The target is the anti-sigma F factor antagonist from a Thermoanaerobacterales bacterium, possibly one domain of it: MDVVIIKLDHDMIKVNLKGEIDHHASLILREEIDNYIEKHRVKKILFNFKDVSFMDSSGVGMIIGRYKKLQNVGGKIGVVNLAPKIERIFQMSGLFSLISNFNDEKEAIDKL
The starting binder is a nanobody, numbered sequentially along the chain shown: QVQLVESGGGLVQPGGSLRLSCAASGFSIRKHTMSWVRQAPGEGFEWVSSISPDGGIYDGDSAKGRFTTSRDDAKNTLYLQMSNLQPEDTGVYYCATLGANKKDGPKSSWGQGTQVTVSS
Every structure here is modelled, and every effect on binding is read from a computed score of the interface, not from a measurement.

Position 58 of the binder lies in CDR2 and holds a tyrosine. What becomes of the parent sequence with the replacement p.Tyr58Lys?

Prediction: computed binding goes down by a large margin, so the parent sequence stays. There, Tyr58 packs against the target's Met92. With Lys58, the model no longer places the binder with any confidence, so there is no new contact to interpret. A likely reason is that a charged, non-aromatic side chain is a poor partner for nonpolar Met92.

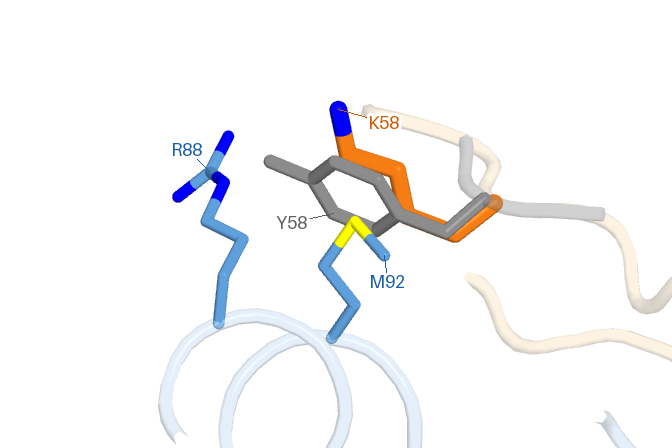
Close-up of p.Tyr58Lys, with the old side chain gray, the new one orange, and the target's Arg88 and Met92 blue. The close-ups each come from a single predicted structure, whose polar contacts are dashed; only those that persist from model to model count as bonds in the text.

Methionine is uncharged and flexible. At the same CDR2 position, how does p.Tyr58Met compare with tyrosine?

Prediction: this design is a poorer predicted binder, and the parent sequence is kept. Tyr58 touches the target's Met92; Met58 touches Met92 and also Ile89. The extra contact does not rescue the design, which suggests that tyrosine's aromatic ring offers something a flexible chain does not.

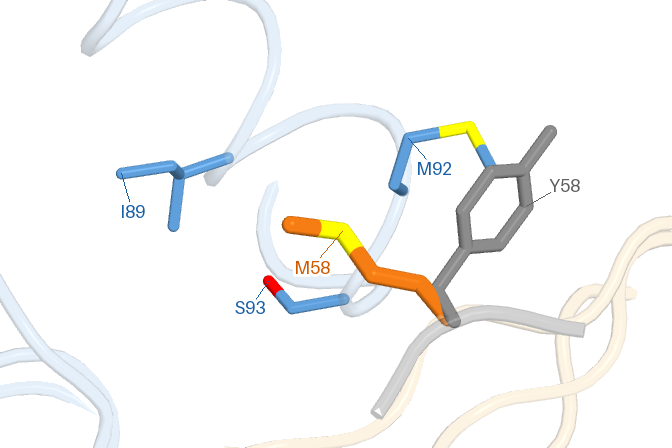
Close-up of p.Tyr58Met beside the target's Ile89, Met92 and Ser93.

Phenylalanine keeps the ring and drops only the hydroxyl. What does p.Tyr58Phe do?

Prediction: predicted affinity is essentially unchanged, and with no gain to carry forward, Tyr58 remains in the parent sequence. Both side chains pack against the target's Met92. The hydroxyl therefore seems to matter little here, while the ring is common to both versions.

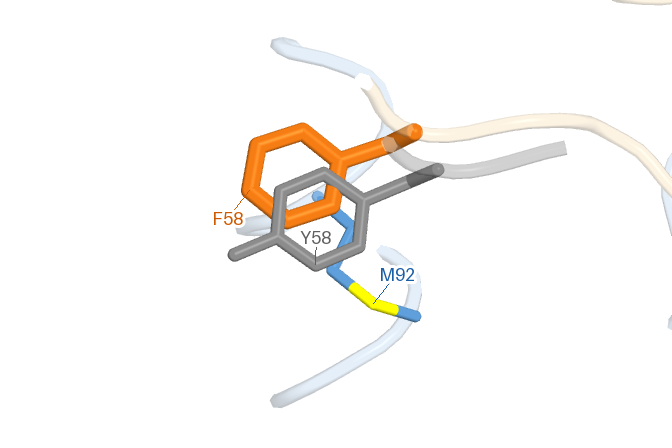
Close-up of p.Tyr58Phe beside the target's Met92.

Now to CDR3, where the binder has a leucine at position 98. What if it becomes aromatic, through p.Leu98Phe?

Prediction: predicted affinity is higher, and this design becomes the parent sequence. Leu98 packs on the target's Gly94 and its Leu98, a residue that happens to share the binder's number. Phe98 keeps both contacts and adds the target's Ile64. Elsewhere, the hydrogen bond between the binder's Ser35 side chain and the backbone of the target's Ser93 disappears. The larger aromatic surface probably outweighs that loss.

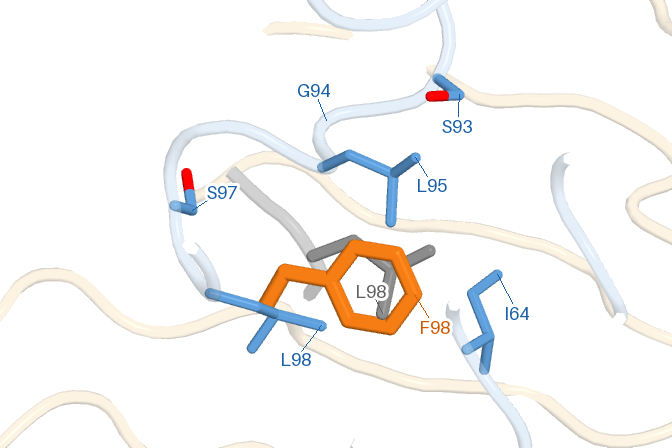
Close-up of p.Leu98Phe beside the target's Ile64, Ser93, Gly94, Leu95, Ser97 and Leu98.

The parent sequence now carries Phe98. Back in CDR2, position 50 is a small, polar serine. What follows from p.Ser50Leu?

Prediction: this is a far poorer predicted binder, and it is set aside. In the parent sequence, the side chain of Ser50 hydrogen-bonds to the backbone of the target's Ser93. Leu50 cannot make such a bond and is bulkier, and the model finds no trustworthy placement for the complex. Either the lost polarity or the added size could be responsible.

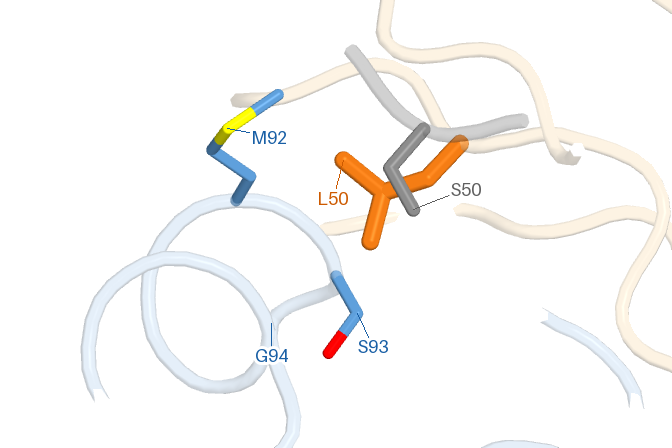
Close-up of p.Ser50Leu beside the target's Met92, Ser93 and Gly94.

Position 106, in CDR3, is a proline. Can another nonpolar residue stand in for it, as in p.Pro106Ile?

Prediction: computed binding drops steeply, and Pro106 stays. In the parent sequence, its backbone hydrogen-bonds to the target's Tyr67 and its side chain packs on the target's Leu98. Ile106 holds no lasting contact with the target. Since both residues are nonpolar, the difference may lie in proline's rigid ring, which restricts the backbone in a way isoleucine does not.

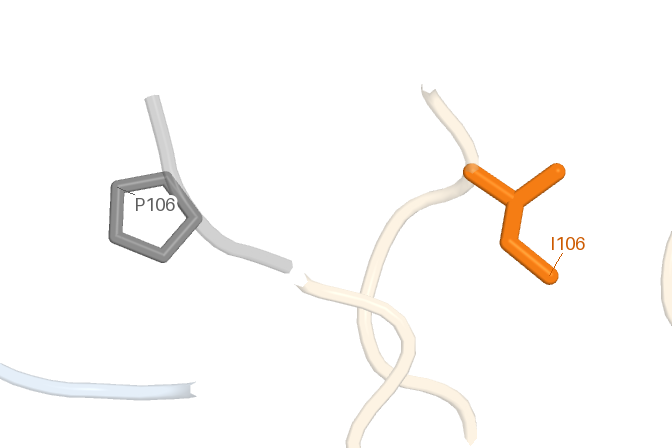
Close-up of p.Pro106Ile, with the old binder laid onto the new pose and no target residue near enough to be drawn.

Return to position 58 in CDR2, still a tyrosine. What does a negative charge do there, in p.Tyr58Asp?

Prediction: predicted affinity is much lower, and the parent sequence is unchanged. Tyr58's packing on the target's Met92 gives way to a complex the model cannot place reliably. Aspartate is short, charged and without a ring, so it is presumably ill suited to a nonpolar neighbor.

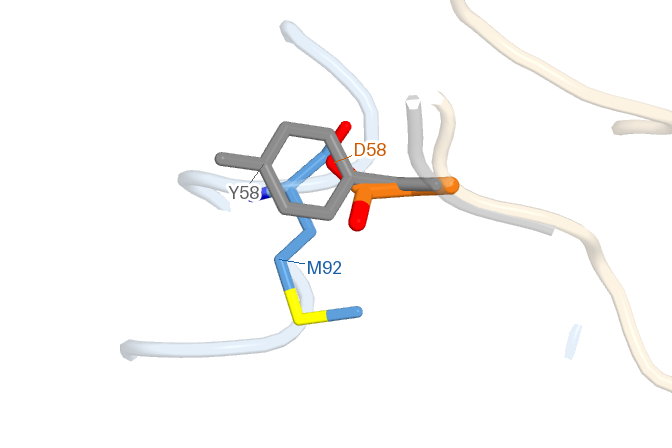
Close-up of p.Tyr58Asp beside the target's Met92.

At CDR3 position 98, the parent sequence has phenylalanine. Would a branched aliphatic side chain serve as well, in p.Phe98Ile?

Prediction: it is a much poorer predicted binder, and Phe98 is retained. Phe98 packs on the target's Ile64, Gly94 and Leu98; Ile98 keeps the last two and loses Ile64. The backbone of the binder's Gly42 gains a hydrogen bond to the target's Arg30, but this does not make up the difference. Isoleucine is nonpolar too, so the missing aromatic ring is the likelier cause.

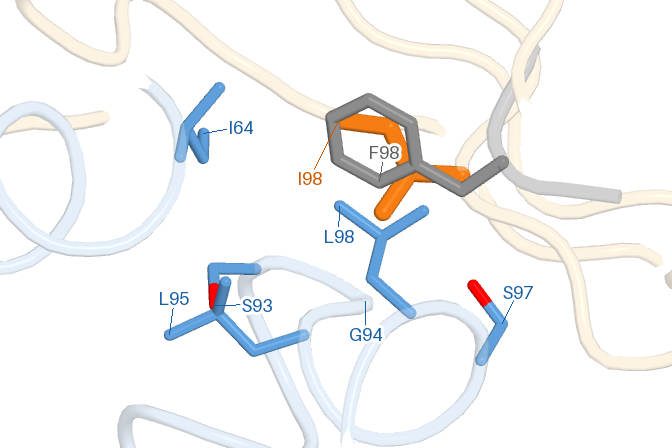
Close-up of p.Phe98Ile beside the target's Ile64, Ser93, Gly94, Leu95, Ser97 and Leu98.

Further along CDR3, position 108 is a serine. What happens with a larger polar residue, in p.Ser108Asn?

Prediction: computed binding goes down, and the serine stays. Ser108 hydrogen-bonds to the target's Gln71. Asn108 instead hydrogen-bonds to the target's Tyr67 and packs on it, while Gly42's backbone again bonds to the target's Arg30. On paper that is more contact, not less, so the listed contacts do not explain the decline.

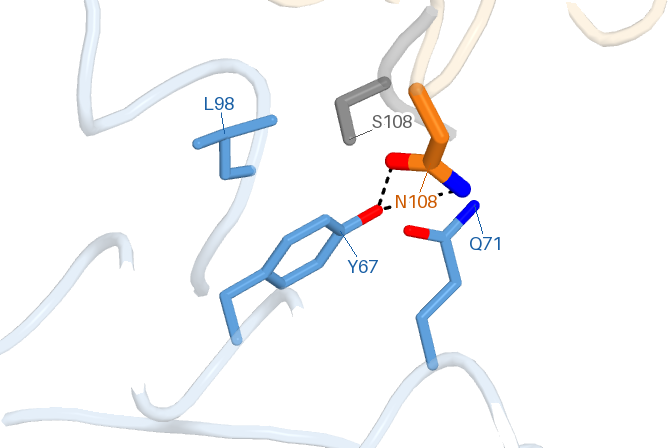
Close-up of p.Ser108Asn beside the target's Tyr67, Gln71 and Leu98.

And if the same serine becomes a rigid, nonpolar residue, in p.Ser108Pro?

Prediction: predicted affinity is far higher, and this design becomes the parent sequence. The side-chain hydrogen bond to the target's Gln71 is replaced by one from the backbone at position 108, and Pro108 packs on the target's Tyr67 and Leu98. A nonpolar side chain probably suits these two neighbors better than a polar one.

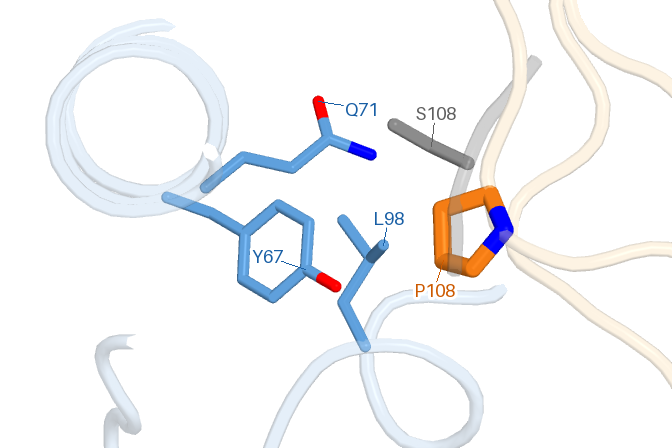
Close-up of p.Ser108Pro beside the target's Tyr67, Gln71 and Leu98.

The parent sequence now has both Phe98 and Pro108. Position 101, also in CDR3, is an asparagine. What does trimming it do, in p.Asn101Ser?

Prediction: the design is a far poorer predicted binder, and Asn101 is kept. Asn101 has only a marginal contact with the target's Ser97, and Ser101 has no lasting one. So slight a loss hardly accounts for so large a drop; the contacts leave it unexplained.

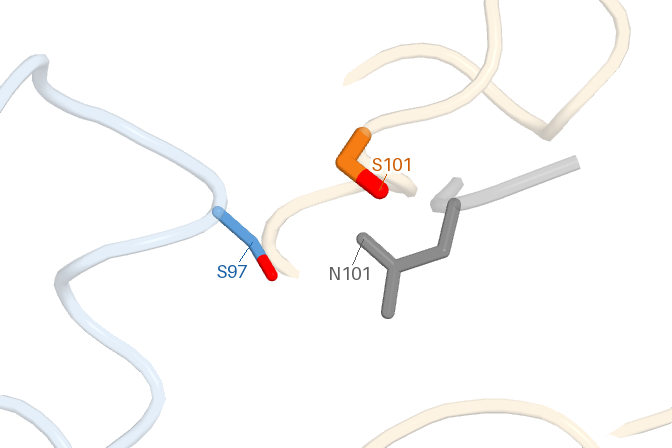
Close-up of p.Asn101Ser beside the target's Ser97.

In CDR2, position 58 can be asked an earlier question in a new setting. With Phe98 and Pro108 in place, what does p.Tyr58Met do?

Prediction: computed binding falls sharply, and Tyr58 remains. Met58 still packs on the target's Met92, as Tyr58 does. Around it, however, the binder's Trp47 loses its own packing on Met92, and the binder's Asp61 loses a hydrogen bond to the target's Ser57. As before, an uncharged side chain without a ring appears to be an inadequate substitute.

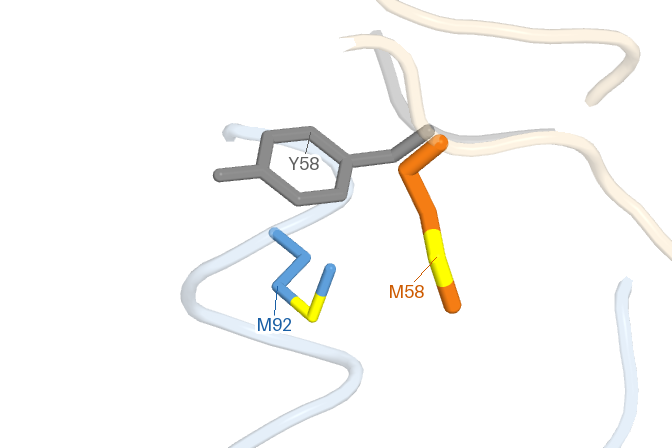
Close-up of p.Tyr58Met, in the parent carrying Phe98 and Pro108, beside the target's Met92.

At CDR3 position 101, threonine keeps a hydroxyl and adds a methyl group. How does p.Asn101Thr fare?

Prediction: predicted affinity is much lower, and the parent sequence stands. Asn101 grazes the target's Ser97; Thr101 grazes Ser97 and Phe96. Contact is, if anything, slightly broader, so it offers no explanation for the result.

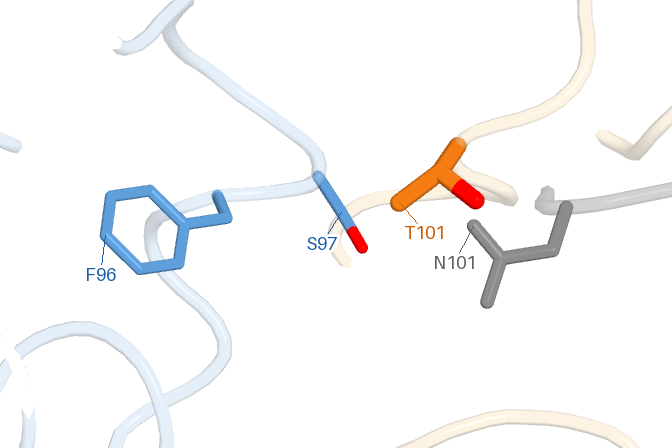
Close-up of p.Asn101Thr beside the target's Phe96 and Ser97.

Position 98 of CDR3 holds phenylalanine. What does a small, negatively charged residue do there, in p.Phe98Asp?

Prediction: computed binding goes down greatly, and Phe98 stays. Its packing on the target's Ile64, Gly94 and Leu98 is replaced by no dependable pose at all. A charged side chain probably fits badly where the neighbors include nonpolar Ile64 and Leu98.

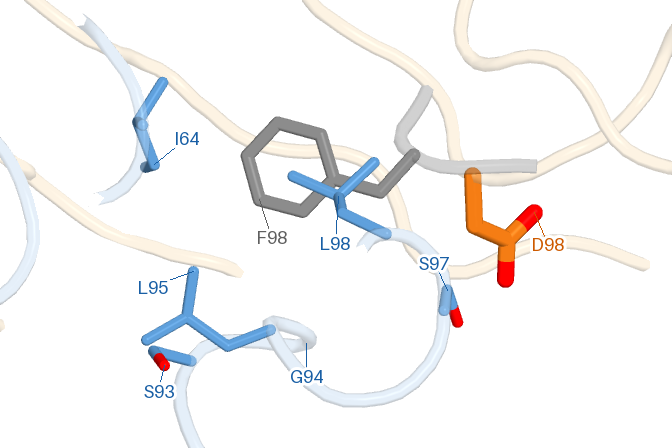
Close-up of p.Phe98Asp beside the target's Ile64, Ser93, Gly94, Leu95, Ser97 and Leu98.

Asparagine 101 of CDR3 can also give way to a nonpolar residue. What is the effect of p.Asn101Leu?

Prediction: there is next to no change in predicted affinity, and the parent sequence is kept. Asn101's faint contact with the target's Ser97 vanishes, and Leu101 settles on nothing in the target. That this costs so little implies the Ser97 contact is not what makes position 101 sensitive.

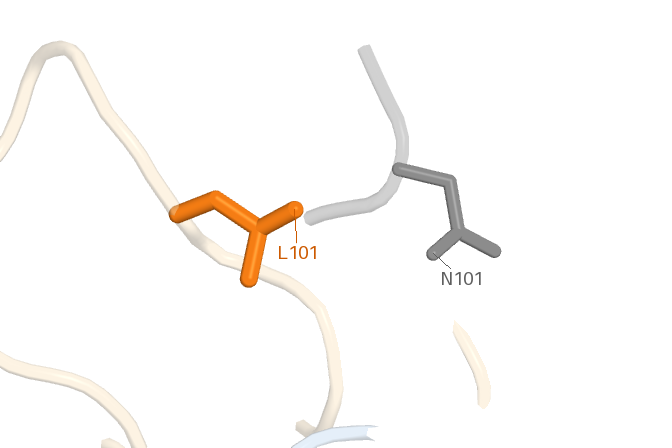
Close-up of p.Asn101Leu, with the old binder laid onto the new pose and no target residue near enough to be drawn.

What if phenylalanine 98 in CDR3 is exchanged for a small side chain with a hydroxyl, in p.Phe98Thr?

Prediction: this design is a far poorer predicted binder, and it is not carried forward. Phe98 packs on the target's Ile64, Gly94 and Leu98. Thr98 reaches the target's Ser97 and Leu98, without Ile64 or Gly94. Threonine is smaller and has no ring, which plausibly leaves this spot underfilled.

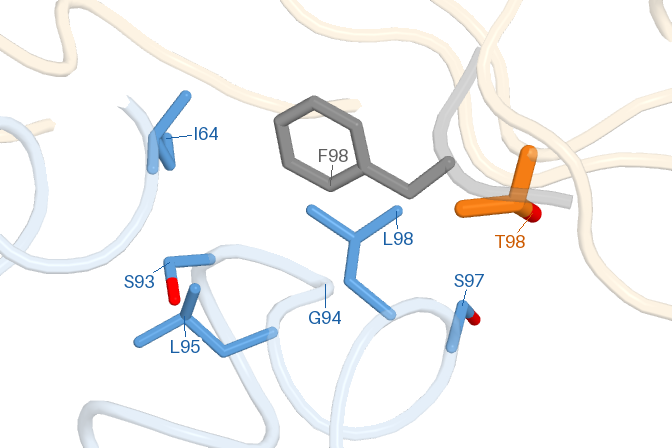
Close-up of p.Phe98Thr beside the target's Ile64, Ser93, Gly94, Leu95, Ser97 and Leu98.

Histidine is aromatic like phenylalanine, but polar. At the same position, what does p.Phe98His do?

Prediction: computed binding goes up, and the design becomes the parent sequence. His98 gives up the target's Ile64 but packs on Gly94, Ser97 and Leu98, and its side chain hydrogen-bonds to the backbone of Gly94. An aromatic ring that can also form a hydrogen bond is a reasonable explanation for the gain.

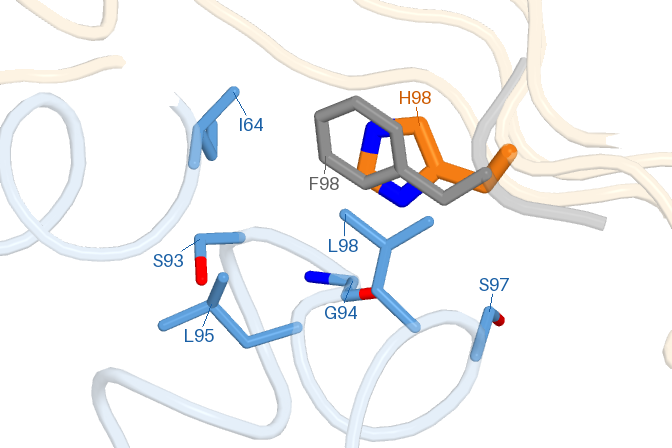
Close-up of p.Phe98His beside the target's Ile64, Ser93, Gly94, Leu95, Ser97 and Leu98.

The parent sequence now pairs His98 with Pro108. In CDR2, what is the serine hydroxyl at position 50 worth, as tested by p.Ser50Ala?

Prediction: predicted affinity is lower, and Ser50 is retained. Ser50 packs on the target's Ser93 and its side chain hydrogen-bonds to that residue's backbone. Ala50 keeps the packing but not the bond. The binder's Asp61 also comes to pack on the target's Asp56. Loss of the hydrogen bond is the simplest explanation.

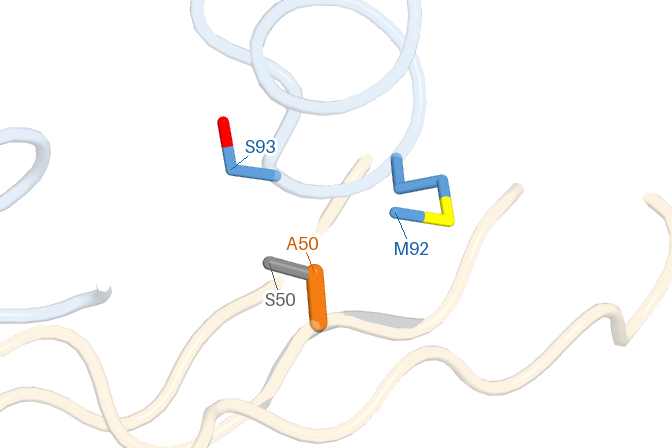
Close-up of p.Ser50Ala beside the target's Met92 and Ser93.

Finally, could a small polar residue replace tyrosine 58 in CDR2, as in p.Tyr58Thr?

Prediction: it is a much poorer predicted binder, and the parent sequence holds. Thr58 still packs on the target's Met92, and its side chain gains a hydrogen bond to that residue's backbone. Meanwhile, the binder's Ser50 loses its packing on the target's Ser93. The new bond evidently does not compensate, perhaps because the aromatic ring is gone.

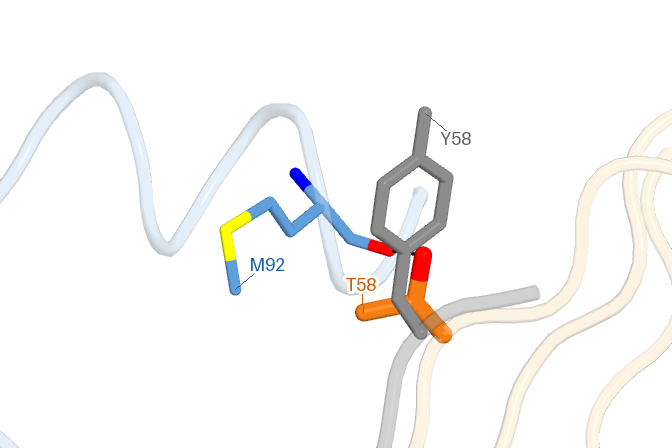
Close-up of p.Tyr58Thr beside the target's Met92.

The best design overall differs from the start by p.Leu98His and p.Ser108Pro, and its predicted affinity is far higher than the starting nanobody's: QVQLVESGGGLVQPGGSLRLSCAASGFSIRKHTMSWVRQAPGEGFEWVSSISPDGGIYDGDSAKGRFTTSRDDAKNTLYLQMSNLQPEDTGVYYCATHGANKKDGPKPSWGQGTQVTVSS

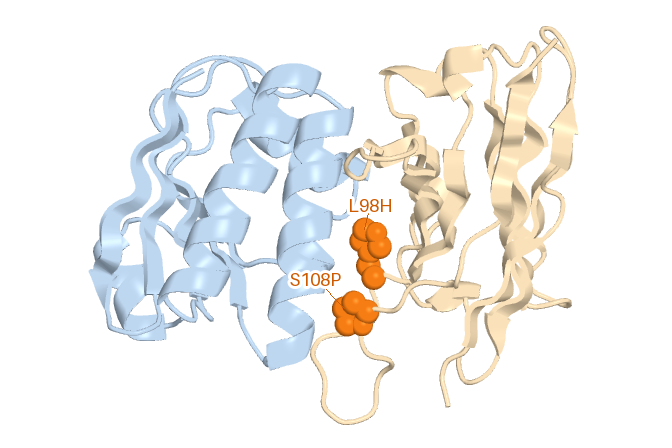
The whole final complex, with the target pale blue, the binder pale orange, and the side chains that differ from the start, His98 and Pro108, as orange spheres.

What, then, does this target want from a binder? At position 58, the predictions favor an aromatic side chain against the target's Met92: tyrosine and phenylalanine come out level, while lysine, aspartate, methionine and threonine all fall behind. At position 50, they favor a small side chain that can hydrogen-bond to the backbone of Ser93; alanine loses ground, and bulky leucine loses far more.

In CDR3, position 98 favors an aromatic ring near Gly94 and Leu98. Histidine does best, then phenylalanine, then the original leucine, whereas isoleucine, threonine and aspartate are to be avoided. Contact with Ile64 cannot be the deciding factor, since histidine does without it. Position 108 favors proline against Tyr67 and Leu98, over serine and, lower still, asparagine. Proline is also preferred at 106, though only isoleucine is tried against it. Position 101 is best left as asparagine: leucine is tolerated, serine and threonine are not, and the contacts do not say why.

The framework contributes as well. In the final model, Phe45 packs on Gly61, Gly65 and Lys68 of the target, Trp47 on Ser57, Val60, Met92 and Ser93, and Trp110 on Ile64, Tyr67 and Lys68. Glu43 and Glu46 add hydrogen bonds to His23 and Ser57. None of these positions is varied here, so keeping them is a cautious choice, not a tested rule. The binder's Asp61 sits near the target's Asp56, a pairing of like charges whose cost is likewise untested.